Biochemist: The target is UPF0102 protein DCR49_06690, from a Delongbacteria bacterium, and the binder is a nanobody. Residues are counted straight along each chain, not by an antibody scheme.
Target sequence: MVTSKTDNKKTGNMGEDIAAQFLEDKGFRIIQRNFRYSTFGEIDIIAKQNEYLVFIEVKTYKTEEFGEPFLLVNRKKQEKIRKLAQIFMLQKKITDIDCRFDVIGIKIGKGDLGNLINHIDNAF
Starting nanobody: QVQLVESGGGLVQPGGSLRLSCAASGFTFSDYDMNWYRQVPGQGLEWVTSILPQGLTIYADSVKGRFTVSRDNPKSTVSLQMNSLKPEDTGVYYCMALLDPDKGEKHWGQGTQVTVSS

In silico complex, binder last:
């Protein structure tokens, strides 16, 4: 059924929008979203905070998934994100900045209930 | 005119090796990423590997550890060393240059056939 695949993509887009707004409210400056290199992979959000260039993985859960979002990023995904960060920095000729890899978990609220947002600095 | 010419394909037994080459002209080769793709019979075009101007390499999971991409900027060539070849590696291999990532301006070679068979 195509509807469930479309619903997951829509939920992911909502979570990413929520994460971006959350980061801006915390004083981050969003540099780019959905950075892709060929079919190798994608980084969800790239942002600057103070003197850090921050690469952010967003994990979004539906309201029917109870409990706190599982925020660990497996080793293979970590390696991909690190490589994509290197590609991004090389393409933009960025050399003198400290980098950080964060995870934001979002549980989207049901109805008018608020969203649960967990932000882990230096998650890997 | 941008021109990419692949060579080095052929017939090889499983477990064997081949080295592909792509000669480039008509653009400042050292400024751009170079890419290898392959067309497997009955399937779509598959990204294999990329190499950035500074030498950073990225591989598809299916070839990581077996294939090595390299470039020679003074000679305007990119090479693909293929080791431990499998029947699943059979296909037409293309090199590609992406000259404007924002506009998706891609330039392809004619391809070179790689056949892995007993």
């Amino acid at each position: 059924m195509v509807t469930s695949k479309t619903d997951n993509k829509k939920t992911g887009n909502m979570g990413e929008d929520i994460a971006a707004q959350f980061l801006e409210d915390k004083g981050f400056r969003i540099i780019q979203r959905n950075f892709r290199y060929s079919t190798f992979g994608e980084i969800d959000i790239i942002a600057k905070q103070n003197e850090y260039l921050v690469f952010i993985e967003v994990k979004t859960y539906k309201t029917e998934e109870f409990g706190e979002p599982f925020l660990l990023v497996n080793r293979k995904k970590q390696e991909k994100i690190r490589k994509l960060a290197q590609i991004f920095m090389l393409q933009k000729k960025i050399t003198d900045i400290d980098c950080r890899f964060d995870v934001i978990g979002i549980k989207i609220g049901k109805g008018d209930l608020g969203n649960l947002i967990n932000h882990i600095d230096n998650a890997f | 005119q941008v021109q990419l010419v692949e060579s080095g394909g052929g017939l090889v037994q499983p477990g064997g090796s081949l080295r592909l080459s792509c000669a480039a002209s008509g653009f400042t080769f050292s400024d751009y990423d170079m890419n290898w793709y392959r067309q497997v019979p009955g399937q779509g075009l598959e990204w294999v590997t990329s190499i950035l101007p500074q030498g950073l390499t990225i591989y598809a999971d299916s070839v990581k550890g077996r294939f090595t991409v390299s470039r020679d900027n003074p000679k305007s060539t990119v090479s693909l060393q293929m080791n431990s070849l499998k029947p699943e590696d059979t296909g037409v291999y293309y090199c590609m240059a992406l000259l404007d990532p924002d506009k998706g301006e891609k330039h392809w070679g004619q391809g070179t056939q790689v056949t892995v068979s007993s």
Every structure and every outcome we discuss is a computer model's estimate of the interface, not a laboratory measurement. The starting nanobody is the first baseline. The first candidate carries Gln54Arg + Thr57Val, both in CDR2. How does it fare?

Structural biologist: The pair is predicted to impair binding. In the baseline, the binder's Gln54 rests against the target's Leu90, while the backbone of Thr57 hydrogen-bonds to the target's Lys83. With both edits in place, the model can't settle on a reliable placement for the nanobody, so there are no new contacts to read. Arginine brings a positive charge to a spot facing a nonpolar leucine, which may suit it poorly. Valine could in principle keep a bond made by the backbone, but the edits came together, so the loss can't be assigned to either. The baseline stays as it was.

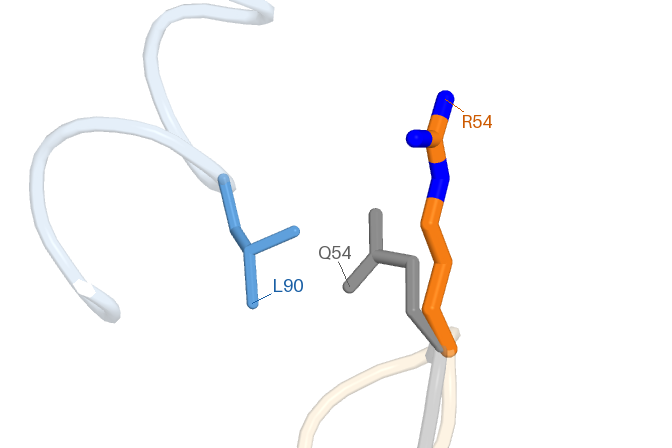
Close-up of Gln54Arg near the target's Leu90, laid onto the earlier design's pose, with the old side chain gray, the new one orange and the target blue. Here and below, any dashes link polar atoms that lie close in one sampled model; only those that persist from model to model count as bonds in the text.

Biochemist: Next is a single edit, Ile58Asn, also in CDR2.

Structural biologist: It is disfavored by the calculation. Ile58 of the binder sits among the target's Tyr37, Phe40 and Ile87, a largely nonpolar patch. Asparagine is polar, so it probably gives up some of the favorable burial that isoleucine enjoys there. The prediction offers no dependable pose for this candidate, so what asparagine would touch remains unknown. Ile58 is kept.

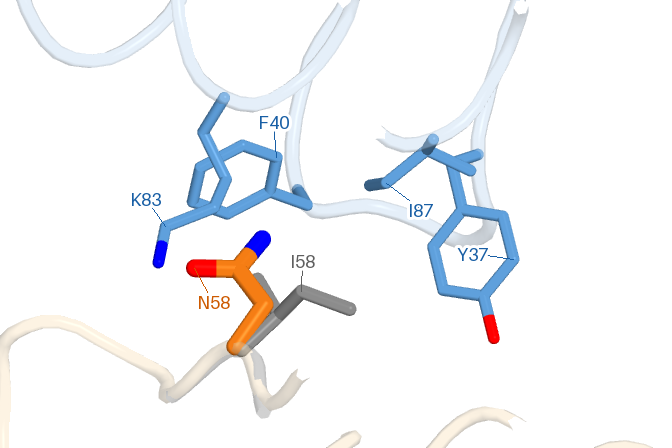
Close-up of Ile58Asn, laid onto the earlier design's pose, with the target's Tyr37, Phe40, Lys83 and Ile87.

Biochemist: Now CDR1. The edit is Asp33Leu, an acidic side chain exchanged for a nonpolar one.

Structural biologist: A predicted gain, and a plain one. Asp33 had hydrogen-bonded to the target's Tyr37 and lain against it. Leu33 gives up that bond but touches both Tyr37 and Leu90. Around it, the binder's Asn35 and Ser50 now hydrogen-bond to the target's Tyr37, and Pro53 meets Leu90. There is a cost: Gln54 loses Leu90, and Leu56 loses Gln86 and Leu90. A likely reason for the gain is that a nonpolar side chain suits Leu90 better than a charged one. Asp33Leu is carried forward into the new baseline.

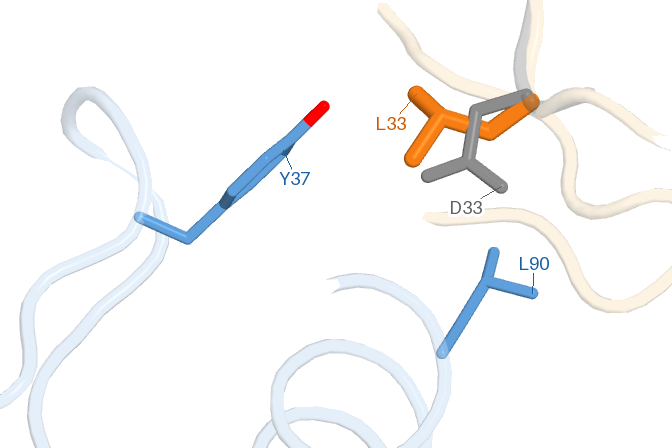
Close-up of Asp33Leu beside the target's Tyr37 and Leu90, with the old binder laid onto the new pose.

Biochemist: On that baseline, position 58 comes up again, this time with Ile58Val. That keeps the side chain nonpolar and trims it slightly.

Structural biologist: Even so, it is expected to reduce affinity. In the current baseline, Ile58 lies against the target's Tyr37, Phe40 and Lys83. Valine is smaller and may fill that space less completely. The model doesn't place this candidate with confidence, so that remains an inference. The baseline is unchanged.

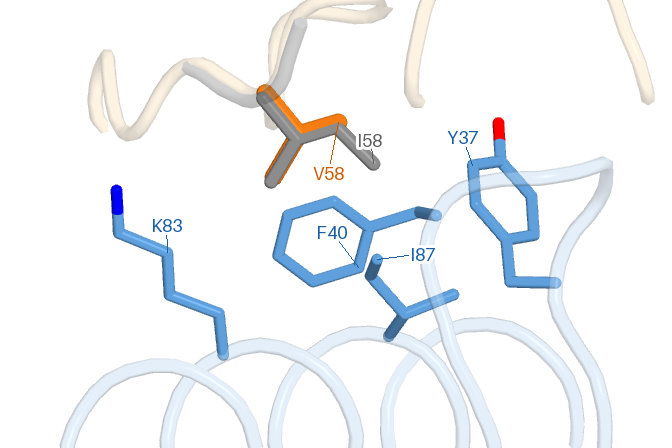
Close-up of Ile58Val with the target's Tyr37, Phe40, Lys83 and Ile87.

Biochemist: Then Leu56Arg, in CDR2, which trades a nonpolar side chain for a long, positively charged one.

Structural biologist: Binding is predicted to diminish sharply. Leu56 touches the target's Lys83, which is itself positively charged. Arginine would bring like charge to like, and repulsion is a reasonable explanation. No trustworthy arrangement emerges for the candidate, and leucine stays at 56.

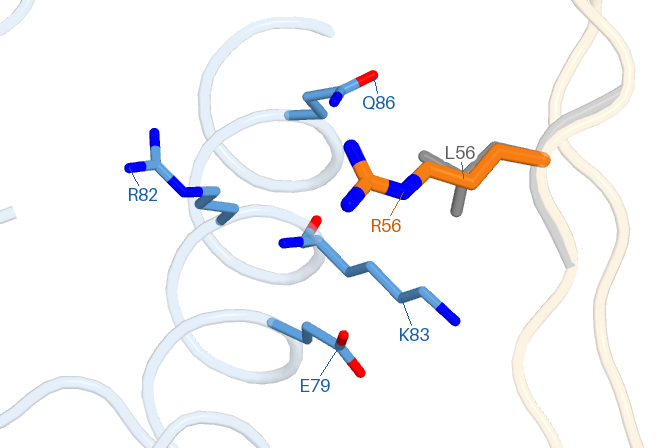
Close-up of Leu56Arg, laid onto the earlier design's pose, with the target's Glu79, Arg82, Lys83 and Gln86.

Biochemist: Back to CDR1 for Leu33Met, one nonpolar side chain for another.

Structural biologist: This one is a large predicted loss. Leu33 is the residue resting on the target's Tyr37 and Leu90. Methionine is also nonpolar, so polarity can't be the explanation. The pose is too uncertain to show what goes wrong, and the contacts offer no clear reason. Leu33 remains in the baseline.

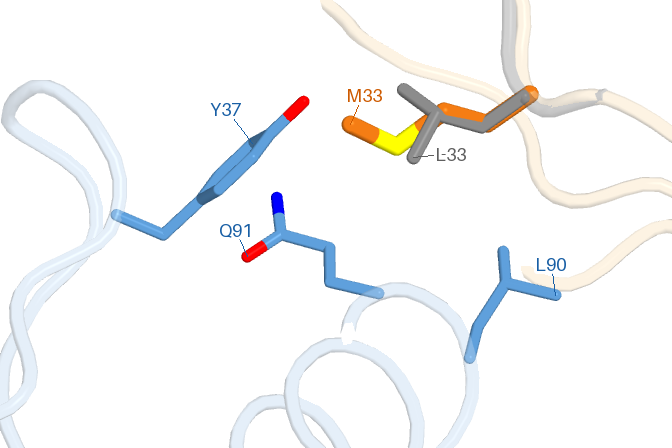
Close-up of Leu33Met, laid onto the earlier design's pose, with the target's Tyr37, Leu90 and Gln91.

Biochemist: What about Pro53Leu in CDR2?

Structural biologist: The calculation disfavors it strongly. Pro53 touches the target's Leu90, and leucine might seem a natural partner for another leucine. However, proline is rigid and leucine is flexible, so the edit may loosen the loop as well as change the surface it presents. Where Leu53 would end up can't be said with any assurance. Proline is retained.

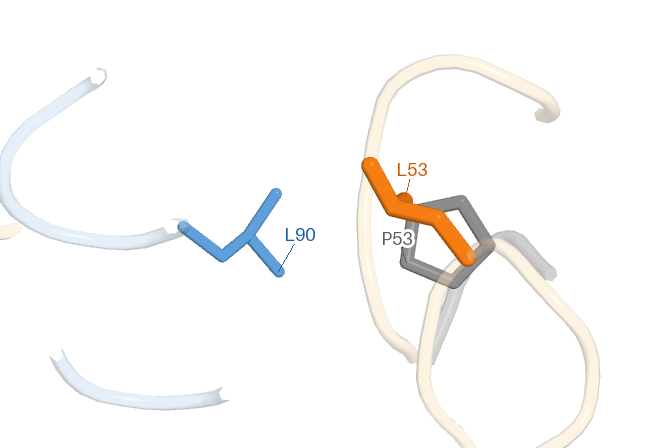
Close-up of Pro53Leu, laid onto the earlier design's pose, with the target's Leu90.

Biochemist: The next edit is in CDR3: Gly104Asp, which adds a negative charge.

Structural biologist: It is predicted to improve binding. Neither the old glycine nor the new aspartate has a lasting contact with the target, so the contacts don't explain the gain. Gly104Asp joins Asp33Leu in the baseline.

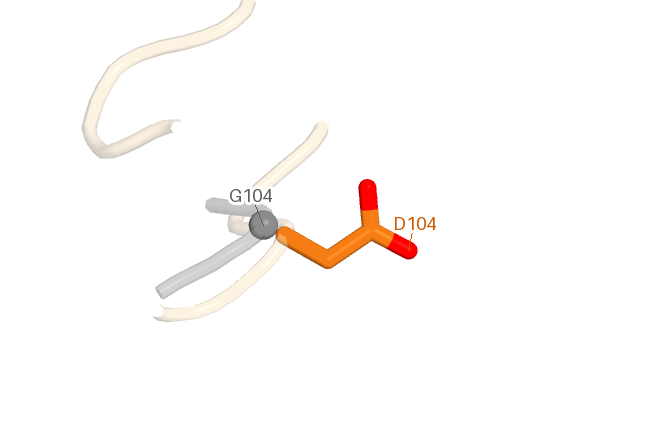
Close-up of Gly104Asp, with no target residue close enough to be drawn.

Biochemist: With both of those in place, a candidate pairs Ser50Tyr + Leu52Ile in CDR2.

Structural biologist: Affinity is expected to be greatly reduced. Ser50 hydrogen-bonds to the target's Tyr37, and Leu52 lies against Gln86, Ile87 and Leu90. Tyrosine is far bulkier than serine and could crowd its surroundings, whereas isoleucine differs from leucine only in shape. Still, the two edits arrive together and the pose is unreliable, so neither can be singled out. Both original residues stay.

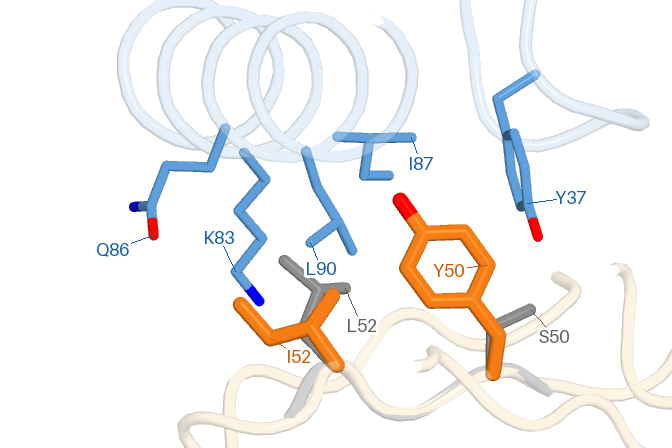
Close-up of Ser50Tyr and Leu52Ile, laid onto the earlier design's pose, with the target's Tyr37, Lys83, Gln86, Ile87 and Leu90.

Biochemist: Another pair: Asn35Val in CDR1 + Ile58Gly in CDR2.

Structural biologist: Again a large predicted loss. Asn35 hydrogen-bonds to the target's Tyr37, and Ile58 rests on Tyr37, Phe40 and Lys83. Valine's side chain can't form a hydrogen bond, and glycine has no side chain to bury, so either edit could plausibly hurt. Their shares can't be separated, and the model finds no convincing pose. The baseline holds.

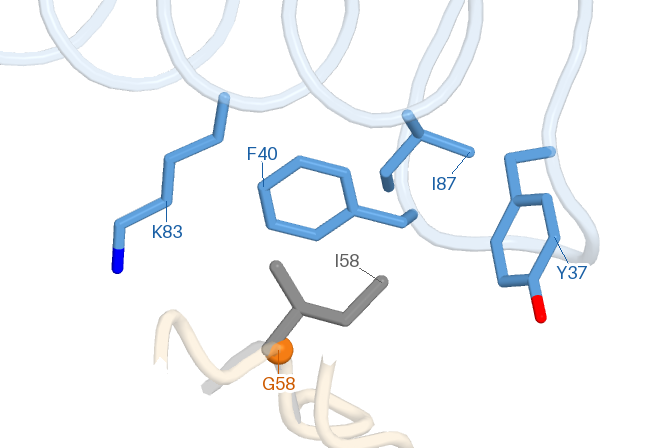
Close-up of Ile58Gly, laid onto the earlier design's pose, with the target's Tyr37, Phe40, Lys83 and Ile87.

Biochemist: Now Leu56Met in CDR2 + Leu98Asp in CDR3.

Structural biologist: The pair is favored by the calculation. Leu56 touches the target's Lys83 and Gln86; Met56 keeps both and adds Ile87. Leu98 had only a marginal contact with Gln91, and Asp98 has no lasting one. Elsewhere, the binder's own Tyr37, a framework residue, gains a hydrogen bond to the target's Ser38. Methionine's long, flexible, nonpolar side chain may help it reach Ile87, but the gain belongs to the pair. Both edits are carried forward, alongside Asp33Leu and Gly104Asp.

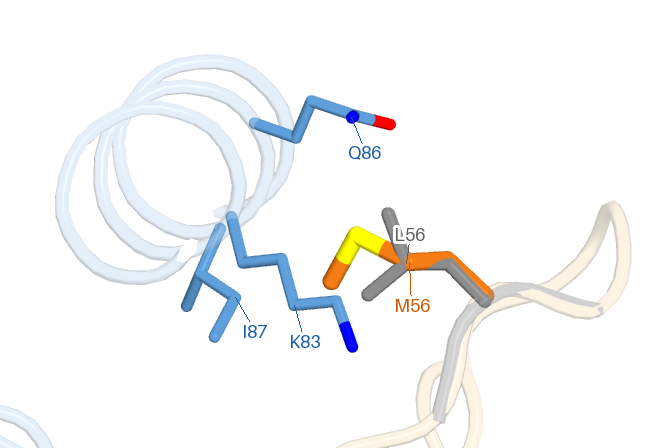
Close-up of Leu56Met with the target's Lys83, Gln86 and Ile87.

Biochemist: On the updated baseline, what do Leu52Gln + Tyr59Arg do, both in CDR2?

Structural biologist: Together they are predicted to impair binding severely. Leu52 sits against the target's Gln86, Ile87 and Leu90, while Tyr59 only grazes Phe40. Glutamine puts a polar group where Ile87 and Leu90 offer nonpolar surface, which is a plausible source of trouble. Arginine at 59 may contribute too, and nothing here separates them. The predicted placement is too vague to help, so neither edit is kept.

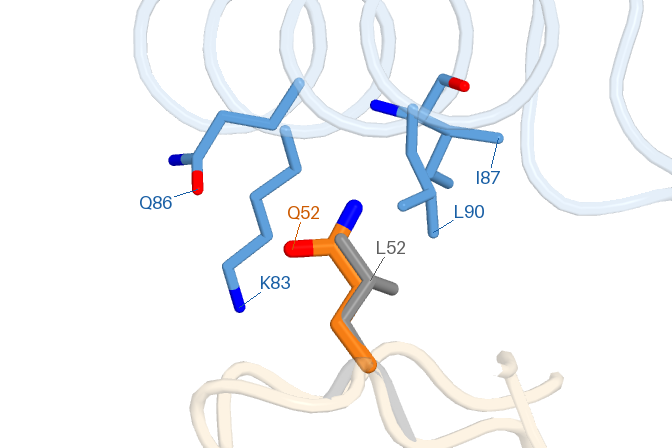
Close-up of Leu52Gln, laid onto the earlier design's pose, with the target's Lys83, Gln86, Ile87 and Leu90.

Biochemist: Position 53 returns in Pro53Met, combined with Asp102Tyr in CDR3.

Structural biologist: The calculation predicts a marked loss. Met53 still touches the target's Leu90, as Pro53 did. Asp102 had formed a salt bridge with Lys92; Tyr102 merely lies against that lysine. Contacts also vanish elsewhere: Leu33 with Ile87, the binder's Tyr37 with Ser38, and Leu52 with Gln86. Losing a pairing of opposite charges is one likely contributor, though Pro53Met could be another. The baseline keeps Pro53 and Asp102.

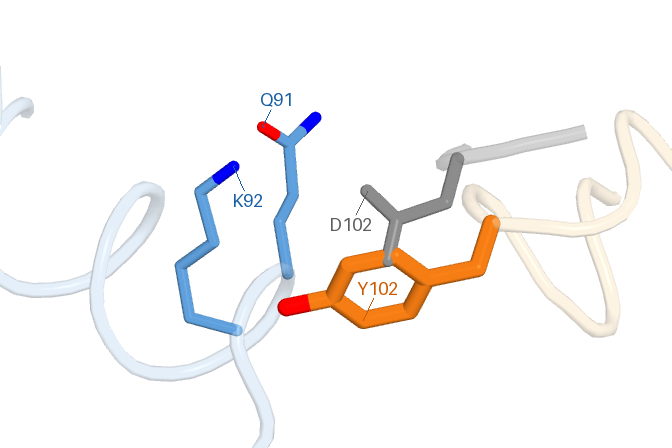
Close-up of Asp102Tyr with the target's Gln91 and Lys92.

Biochemist: And Lys103Arg, right beside that aspartate in CDR3?

Structural biologist: Predicted binding is about the same. Neither lysine nor arginine makes a lasting contact with the target, and both are positively charged, so a near-neutral result is unsurprising. The edit isn't adopted.

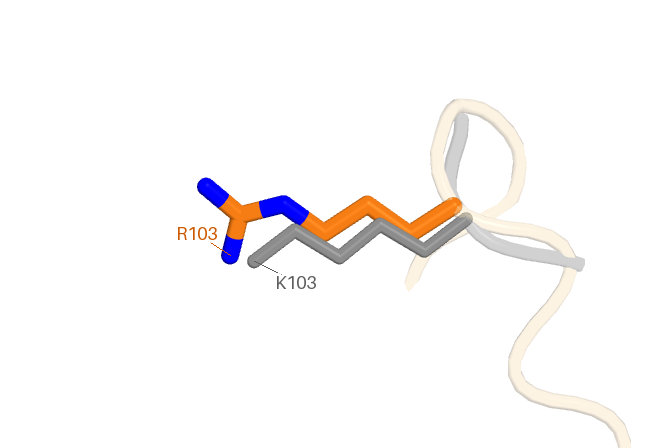
Close-up of Lys103Arg, with no target residue close enough to be drawn.

Biochemist: The next candidate has Ser50Val + Ile58Tyr, both in CDR2.

Structural biologist: It is expected to bind far more weakly, even though some contacts grow. Val50 rests on the target's Tyr37, which Ser50 only grazed. Tyr58 keeps Phe40 and Lys83, adds Ile87 and a hydrogen bond to Gln86, but loses Tyr37. Meanwhile Leu33 trades Ile87 for Gln91, and Leu52 loses Gln86 and Ile87. Tyrosine's bulk may displace its neighbors, though Ser50Val could share the blame. The baseline is untouched.

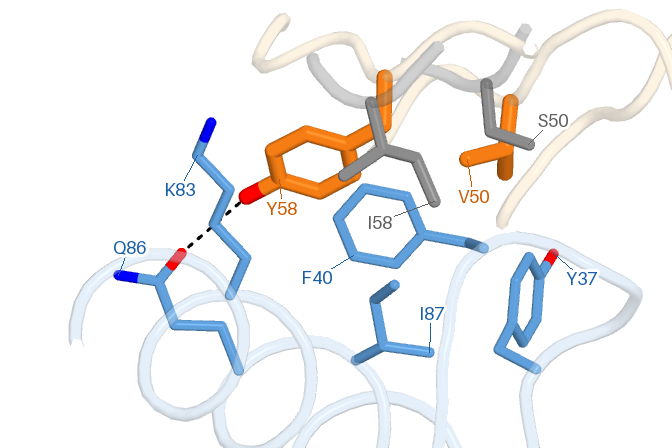
Close-up of Ser50Val and Ile58Tyr with the target's Tyr37, Phe40, Lys83, Gln86 and Ile87.

Biochemist: Then Asp31Tyr in CDR1 + Ser50Met in CDR2.

Structural biologist: No real change is predicted. Residue 31 has only a glancing contact with the target's Leu90 before and after. Met50 lies against Tyr37 and Ile87, and the binder's Trp47 also reaches Tyr37. Against that, Leu33 and Leu52 each lose Ile87, and the binder's Tyr37 loses its bond to Ser38. These gains and losses may roughly cancel. The baseline is not replaced.

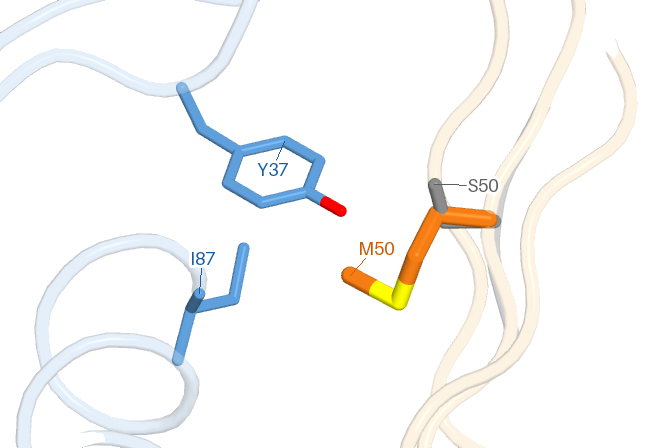
Close-up of Ser50Met with the target's Tyr37 and Ile87.

Biochemist: Which design stands as the overall best, and what does this target want from a binder?

Structural biologist: The best is the baseline carrying Asp33Leu, Leu56Met, Leu98Asp and Gly104Asp. It is predicted to bind far better than the starting nanobody, with moderate confidence in its interface.
Final nanobody: QVQLVESGGGLVQPGGSLRLSCAASGFTFSDYLMNWYRQVPGQGLEWVTSILPQGMTIYADSVKGRFTVSRDNPKSTVSLQMNSLKPEDTGVYYCMADLDPDKDEKHWGQGTQVTVSS

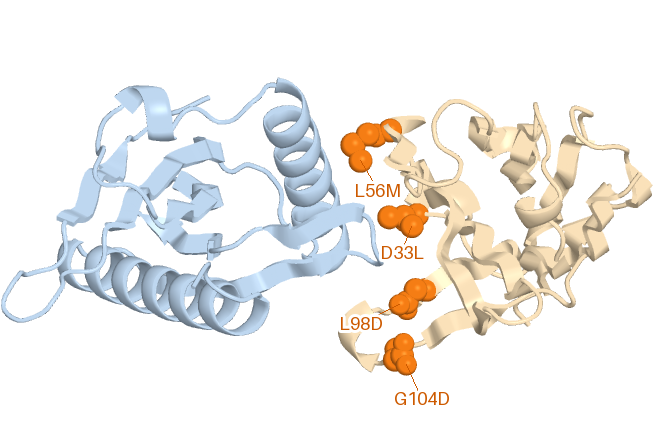
The whole final complex, with the target pale blue, the binder pale orange and the side chains that differ from the start shown as orange spheres.

Structural biologist: The predictions favor a nonpolar CDR surface against the target's Tyr37, Phe40, Ile87 and Leu90, edged by polar and charged contacts. Position 33 favors leucine over aspartate or methionine. Position 58 favors isoleucine: asparagine and valine each lose alone, and glycine and tyrosine lose within pairs. At 56, an uncharged, nonpolar side chain suits the surface by Lys83, and arginine is one to avoid; methionine's advantage over leucine is unproven, because it came with Leu98Asp.

Proline looks best at 53, since leucine loses alone and methionine loses in a pair. Leu52, Asn35 and Asp102 appear worth keeping for their contacts with the Ile87 and Leu90 surface, Tyr37 and Lys92 respectively, but each was tested only in pairs. Thr57 contributes through its backbone, so its side chain may matter less, which remains untested on its own. Position 50 seems to accept methionine alongside Asp31Tyr, while tyrosine and valine appear only in losing pairs. In CDR3, Gly104Asp helps for reasons the contacts don't show. Finally, added contacts are no guarantee: Ile58Tyr came with new ones, and its candidate still fell well behind.